The target is an NlpC/P60 domain-containing protein from Streptosporangiales, and the binder is a helical miniprotein of 65 residues.

Target sequence: MRGTPYSWGGGGPDGPSFGIGRGAGTRGFDCSGLAEYAWSRAGARIGGDTSAQWNAGVHVPRSQIRPGDLIFFASNPANPATIHHVGIAIDATRMVHAPFTGSTVRVDTWAGVPSREREFIGIVRPA

Starting binder sequence: MSERKRAVLEGKRAAGELIDQNGKNRKEIERKFREKIDEAAASADDPAMVRIVYVNNLHQVLAEL

Here is the predicted structure of the unmutated complex.
């Protein structure tokens, strides 16, 4: 899935899809669509949006992060309603994610990056 | 289709339309989108859930500006 285009509203349990609005012309994933696809392959149904995914498993401490855990970022990290991004942990510092329109699914380091650290709100391990 | 799934799709569609119509005018996008939130919640079986889904979509669109 790395290299697949970001698509606003794209993706789901069966893989990449044409999104909606600005994503209508692009077959790909948005952040939550990628997470939904990845976890559907592992046999879990986590929902297609960040709010459902925030509630799709056990909230785990950052020190216990494992590959596959969902990492969430919010405009206000004291308020889950402001979550705007989700990634999938590959190790303690990096995630695979669909970042934004015009990008592709890729691995980025998030730990130690000031903007990501400011917005980090928590980790969910899907059940 | 469940109410949650419909709200996710409709919220993302509304967010995209507001960017297309208003460019990078953050305040106007937020104002118009909050009107959309109120409208969607008013006709919802679960208004609290619909508001949360739409607010998440609002923050997603604002993050792309």
């Amino acid at each position: 899935m790395r290299g697949t285009p970001y698509s606003w509203g794209g993706g789901g349990p069966d893989g990449p899809s044409f999104g909606i609005g600005r994503g209508a012309g692009t077959r790909g994933f948005d952040c939550s669509g990628l997470a939904e696809y990845a976890w559907s392959r592992a046999g879990a149904r986590i929902g297609g949006d960040t709010s459902a995914q925030w509630n799709a498993g056990v909230h785990v401490p950052r020190s216990q992060i494992r590959p596959g855990d969902l990492i969430f970022f919010a405009s206000n990290p004291a308020n889950p309603a402001t979550i705007h991004h989700v990634g999938i942990a590959i190790d303690a510092t990096r995630m695979v994610h669909a970042p934004f329109t015009g990008s592709t699914v890729r691995v980025d380091t998030w730990a130690g990056v000031p903007s990501r650290e400011r917005e980090f709100i928590g980790i969910v391990r899907p059940a | 289709m469940s109410e949650r799934k419909r709200a996710v799709l409709e919220g993302k569609r509304a967010a995209g339309e507001l960017i297309d119509q208003n460019g990078k005018n953050r305040k106007e996008i937020e104002r118009k989108f909050r009107e959309k939130i109120d409208e969607a919640a008013a006709s919802a079986d679960d208004p609290a859930m619909v508001r949360i889904v739409y607010v998440n979509n609002l923050h997603q669109v604002l993050a792309e500006l």

The site consists mostly of loops, together with a helical stretch from Thr50 to Ala52 and a strand bearing His84. In the starting design, the binder's first helix lies against target residues Trp8, Ile20, Arg22, Asp30 and Asp49. Its third helix runs past the target's Ser51 and Ala81 toward His84 and Thr101. Every structure and every effect on binding described here is a computational prediction rather than a measurement. Each mutant is made from, and compared with, the best design so far, called the parent.

## Mutant 1: N25D and I52L

Computationally, the binder carrying N25D and I52L binds more favorably than the starting design. Ile52, in the binder's third helix, only grazes the target's Ser51, whereas leucine rests against both Ser51 and Ala81. Binder position 25 lies in a loop and makes no lasting target contact as either asparagine or aspartate. Leucine branches farther from the backbone and may fit this surface better, although neither mutation is tested alone. Both are carried forward in the new parent.

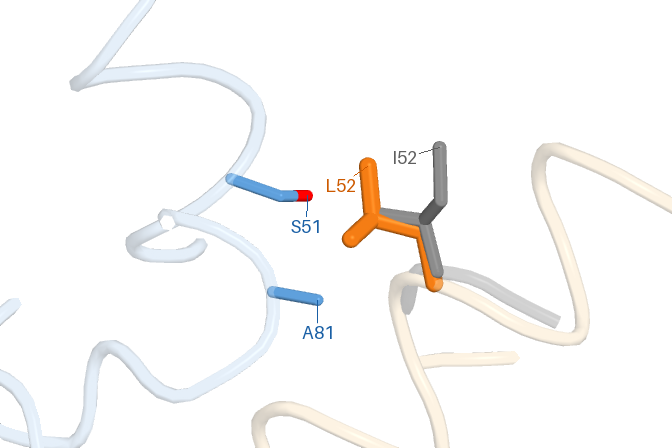
The I52L mutation, with the old side chain in gray, the new one in orange and target residues Ser51 and Ala81 in blue. The close-ups each come from a single predicted structure, whose polar contacts are dashed; only those that persist from model to model count as bonds in the text.

## Mutant 2: Q60F and E64P

What Q60F and E64P produce is much weaker predicted binding. In the parent's third helix, Gln60 hydrogen-bonds to the target's Tyr6 and lies against Trp8 and His84. Binder Glu64 also touches Trp8, forms a salt bridge with target Arg22 and hydrogen-bonds to Thr101. The mutant cannot be placed reliably on the target. Neither new side chain can supply those polar bonds, and proline may also disturb the end of the helix. The parent is retained.

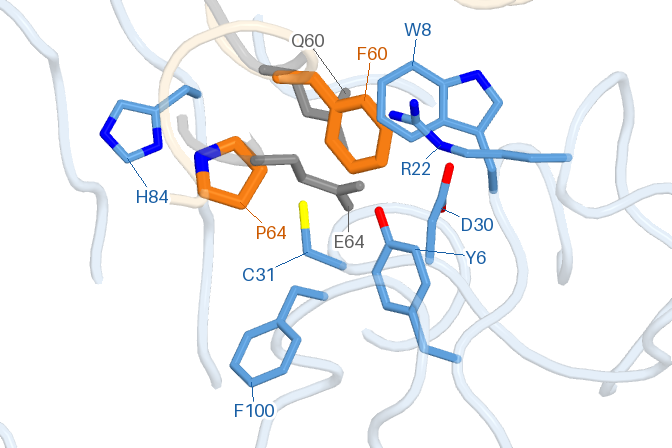
Q60F and E64P laid onto the parent's pose, near target residues including Tyr6, Trp8, Arg22 and His84.

## Mutant 3: L52W and A63F

For the L52W and A63F mutant, the predicted affinity declines. Tryptophan keeps leucine's contacts with target Ser51 and Ala81, reaches Trp54 and Pro80, and hydrogen-bonds to the Pro80 backbone. Near the end of the third helix, phenylalanine lies against target His84, as alanine does. These contacts do not explain the decline, though the bulk of either ring may carry a cost. Neither mutation is kept.

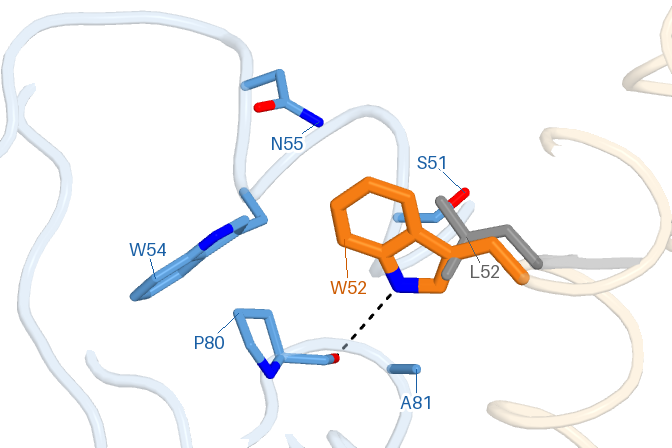
L52W with target residues Ser51, Trp54, Asn55, Pro80 and Ala81.

## Mutant 4: R13M and A63H

The binder carrying R13M and A63H is computed to bind less favorably than the parent. In the first helix, methionine settles against target Ile20, which arginine only brushes, while histidine preserves alanine's contact with target His84. Binder Glu64, however, loses its hydrogen bond to the backbone of target Thr101. A larger neighbor at position 63 might displace it, but the two mutations cannot be separated here. The parent stands.

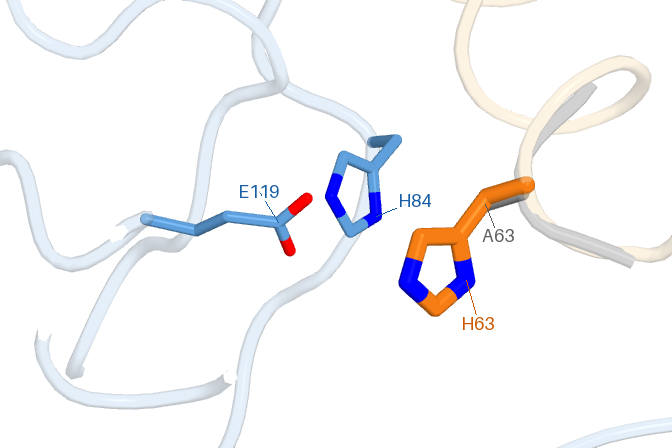
A63H with target residues His84 and Glu119.

## Mutant 5: L52R

What L52R produces in the model is weaker binding to the target. Arginine gives up leucine's contact with target Ala81 and scarcely reaches Ser51. Elsewhere, binder Arg4 loses its hydrogen bond to Ser51, and binder His59 loses both its hydrogen bond and its packing with target Ser75. A long, charged side chain here seems to unsettle the seating of both contacting helices, and leucine is retained.

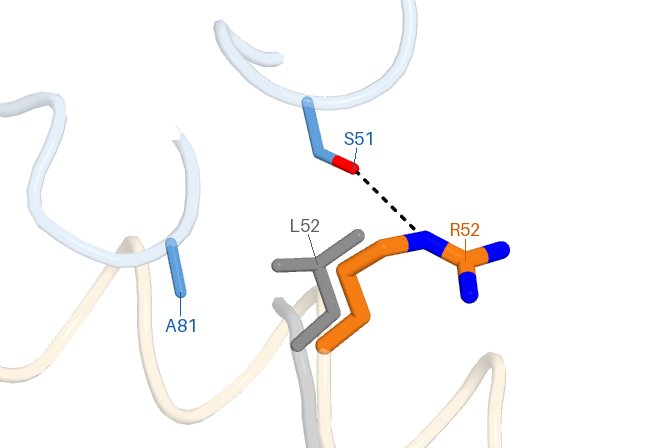
L52R with target residues Ser51 and Ala81.

## Mutant 6: R4G

For the R4G mutant, the computed affinity falls sharply. Arg4, early in the binder's first helix, forms a salt bridge with the target's Asp49, hydrogen-bonds to Ser51 and leans on Ala52. Glycine has no side chain to do any of this and can also loosen a helix. No dependable complex emerges, and the mutation is dropped.

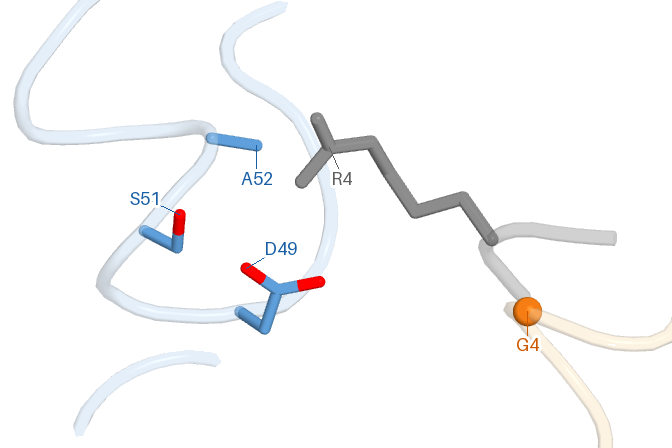
R4G with target residues Asp49, Ser51 and Ala52.

## Mutant 7: H59F and E64V

Computationally, the binder carrying H59F and E64V binds far less favorably than the parent. Binder His59 hydrogen-bonds to target Ser75 and sits against it and Thr82, while binder Glu64 engages the target's Trp8, Arg22 and Thr101. With both replaced, the binder's position becomes uncertain. Hydrophobic side chains probably cannot make up for the missing hydrogen bonds and charge, although the share of each mutation is unknown. Both are discarded.

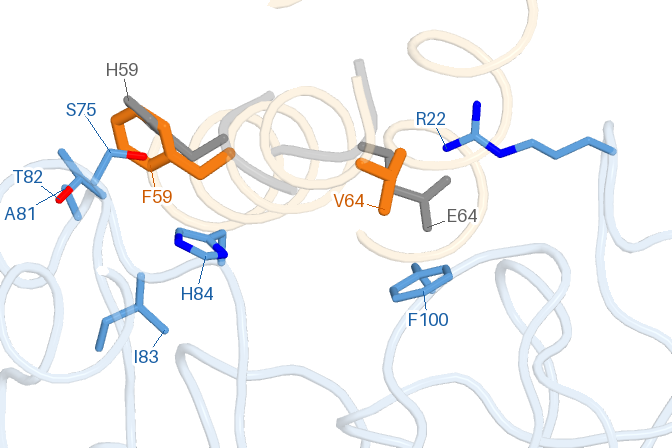
H59F and E64V laid onto the parent's pose, near target residues including Arg22, Ser75, Thr82 and Phe100.

## Mutant 8: R4K

What R4K produces is far weaker predicted binding. Lysine keeps the positive charge, yet the model finds no convincing arrangement on the target. Arginine is longer and ends in a flat guanidinium group that can donate hydrogen bonds in several directions. That geometry may be what lets it engage target Asp49 and Ser51 together. The parent keeps Arg4.

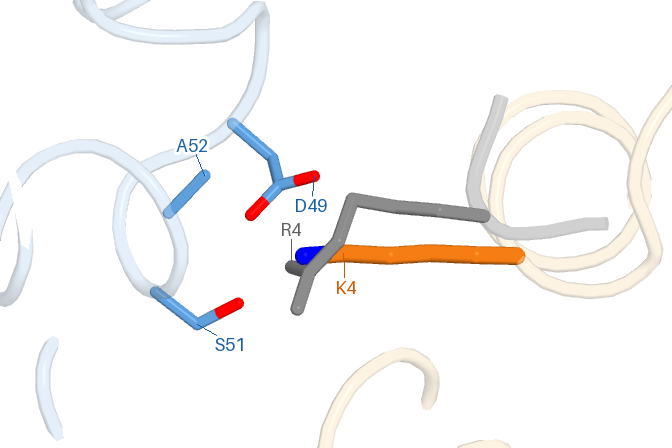
R4K with target residues Asp49, Ser51 and Ala52.

## Mutant 9: A15V and Q60R

For the A15V and Q60R mutant, the modelled affinity declines steeply. Ala15, in the parent's first helix, just skims target Trp8, while binder Gln60 fits among the target's Tyr6, Trp8 and His84. The mutant has no well-defined bound position. Arginine may be too long or too highly charged for glutamine's place, and valine may crowd Trp8 or weaken the helix. The parent is unchanged.

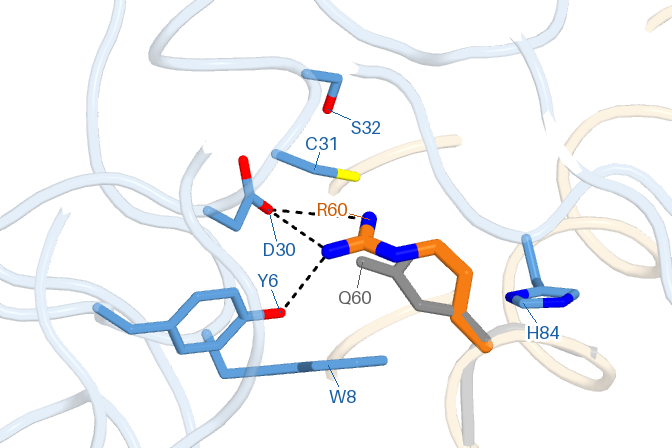
Q60R among target residues including Tyr6, Trp8, Asp30 and His84.

## Mutant 10: R4A

The binder carrying R4A is predicted to bind much less favorably than the parent. A methyl group cannot span the distance to target Asp49 and Ser51, and no reliable complex is obtained. Because alanine suits helices well, this result suggests that the missing arginine contacts, more than added flexibility, also account for the glycine result. The mutation is not kept.

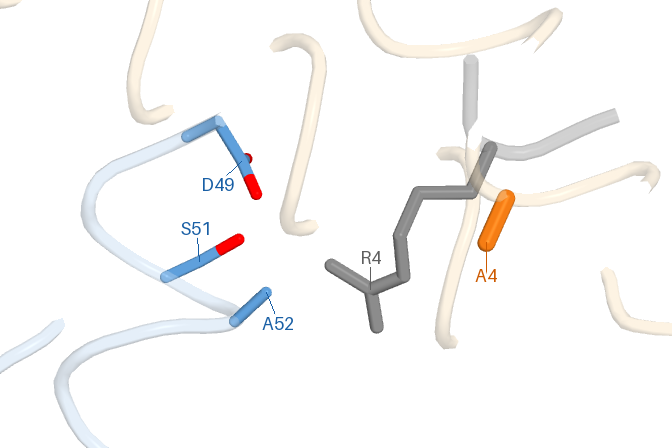
R4A with target residues Asp49, Ser51 and Ala52.

## Mutant 11: R13E and Q60L

What R13E and Q60L produce in the computation is much weaker binding. The mutant's placement is too uncertain to assign contacts. Leucine approximates glutamine's size but cannot hydrogen-bond to target Tyr6, and glutamate reverses a charge at the edge of target Ile20. Every replacement of binder Gln60 so far accompanies a large loss, which hints that its amide matters, but each comes with a second mutation. The parent remains.

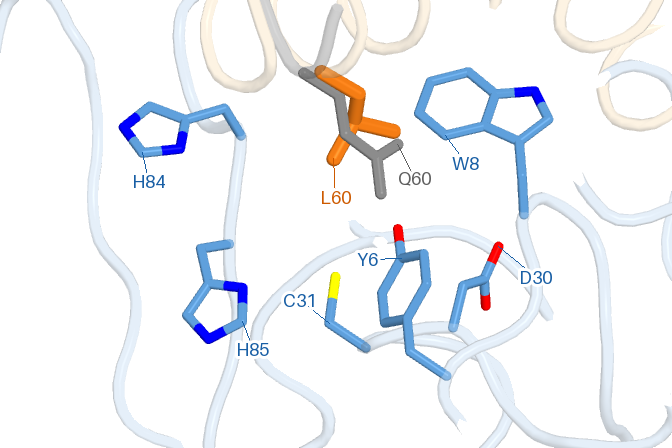
Q60L among target residues including Tyr6, Trp8 and His84.

## Mutant 12: L52F

For the L52F mutant, the expected affinity declines. Phenylalanine retains contact with target Ser51 and Ala81 and adds Pro80. Binder Asn56 also gains packing against Ser51 and a backbone-to-backbone hydrogen bond with Ala81. As with tryptophan, the added contacts leave the outcome unexplained. Leucine may simply fit with less strain than an aromatic ring, and it stays.

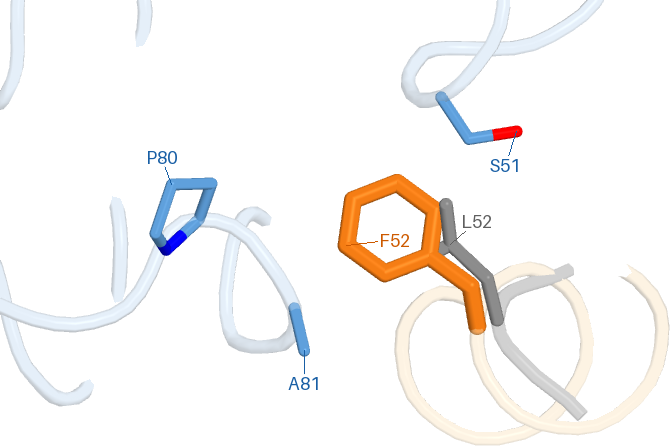
L52F with target residues Ser51, Pro80 and Ala81.

## Mutant 13: I19A

Computationally, the binder carrying I19A binds far more favorably than the parent. Ile19, in the binder's first helix, presses against target Arg22, whereas alanine hardly meets it. The smaller side chain may leave this charged residue more room to pair with binder Glu64 or to remain solvated, and alanine may also steady the helix. No new contact confirms either inference. This mutant becomes the parent, with I19A joining N25D and I52L.

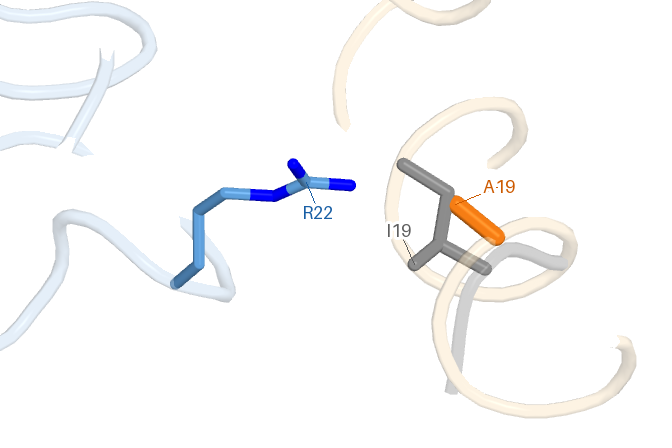
I19A with target residue Arg22.

## Mutant 14: R4E

What R4E produces, where the target is concerned, is far weaker predicted binding. Glutamate puts a negative charge where arginine pairs with target Asp49, and the binder finds no credible position. Repulsion is plausible, although the earlier substitutions suggest that losing arginine is damaging enough. The mutation is rejected.

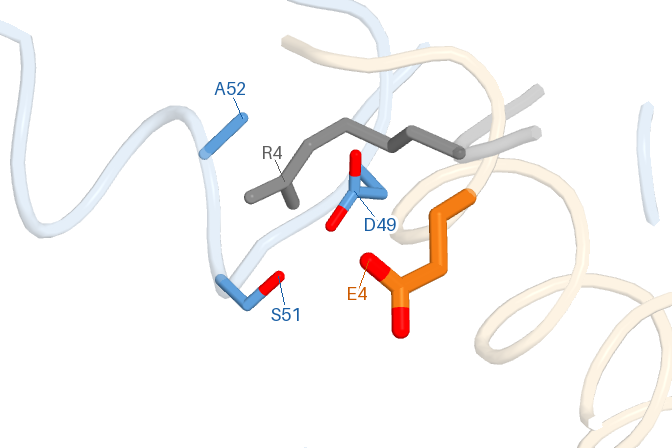
R4E laid onto the parent's pose, with target residues Asp49, Ser51 and Ala52.

## Mutant 15: V55P

For the V55P mutant, the predicted affinity drops severely. Val55 lies within the binder's third helix, against target Ala81, and with proline there the complex is no longer clearly defined. Proline lacks the backbone amide hydrogen that a helix needs, so it probably distorts the segment carrying binder Asn56, His59 and Gln60. The parent is retained.

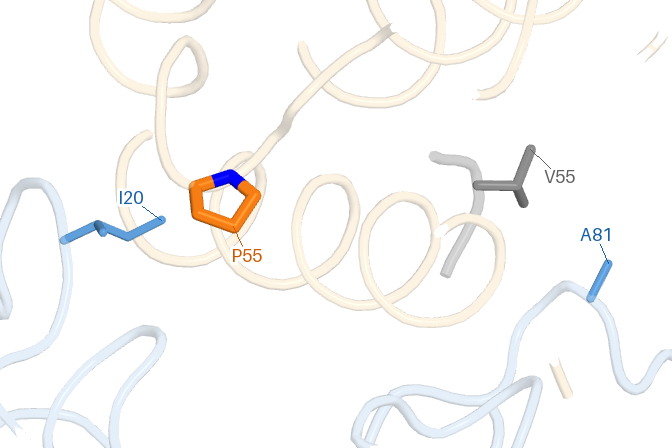
V55P laid onto the parent's pose, with target residues Ile20 and Ala81.

## Mutant 16: V55T

The binder carrying V55T is computed to bind more favorably than the parent. Threonine has nearly valine's shape, with a hydroxyl in place of a methyl group, and keeps the contact with target Ala81. The neighboring binder residue, Asn56, gains a hydrogen bond to the backbone of target Pro80 and packing against Ile83. The benefit therefore seems indirect, arising from a better seating of that asparagine. The mutation is carried forward.

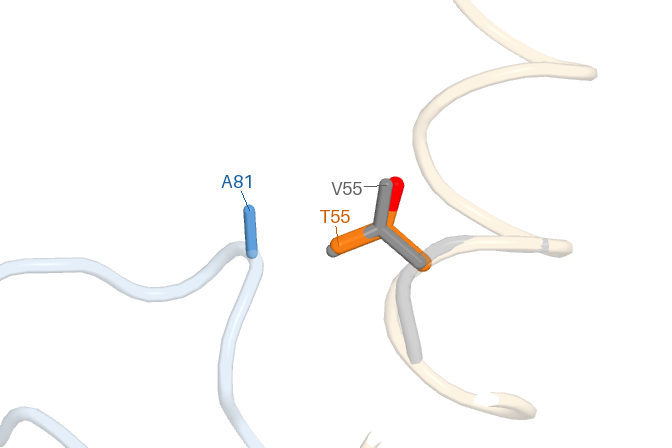
V55T with target residue Ala81.

## The resulting design and the target's preferences

The best design combines I19A, N25D, I52L and V55T. It is predicted to bind far better than the starting design, and its interface is modelled with confidence.

Final binder sequence: MSERKRAVLEGKRAAGELADQNGKDRKEIERKFREKIDEAAASADDPAMVRLVYTNNLHQVLAEL

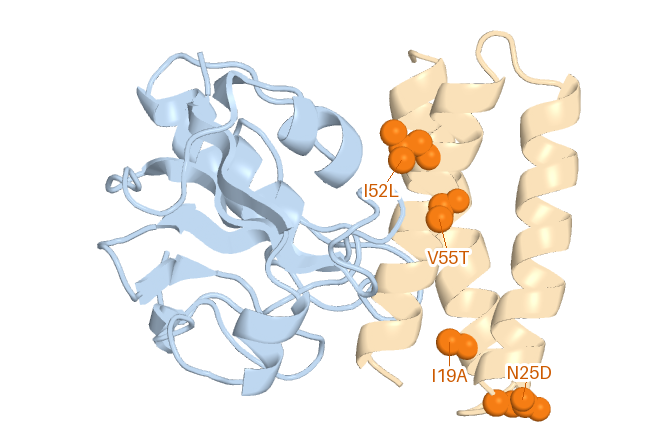
The whole final complex, with the target in pale blue, the binder in pale orange and the side chains that differ from the start as orange spheres.

The predictions favor a binder that presents well-matched polar groups along two intact helices. On the first helix, the clearest requirement is arginine at position 4, facing target Asp49 and Ser51, where even lysine is no substitute. Binder Val8 against target Asp49, and binder Lys12 against target Trp8 and Asp30, also belong to the interface, although neither is varied.

On the third helix, binder Asn56, likewise unvaried, hydrogen-bonds to target Thr50 and the nearby backbone. The predictions also favor keeping binder His59 for target Ser75, Gln60 for target Tyr6 and Trp8, and Glu64 for target Arg22 and Thr101. The evidence for these three comes only from paired mutations, as does the preference for alanine at position 63.

Around these polar groups, modest side chains fare best: leucine at binder position 52, threonine at 55 and alanine at 19. The predictions argue against aromatic residues or arginine at 52, proline within the third helix, and hydrophobic replacements for its hydrogen-bonding residues. On this target, they favor a suitable fit over simply touching more of the surface.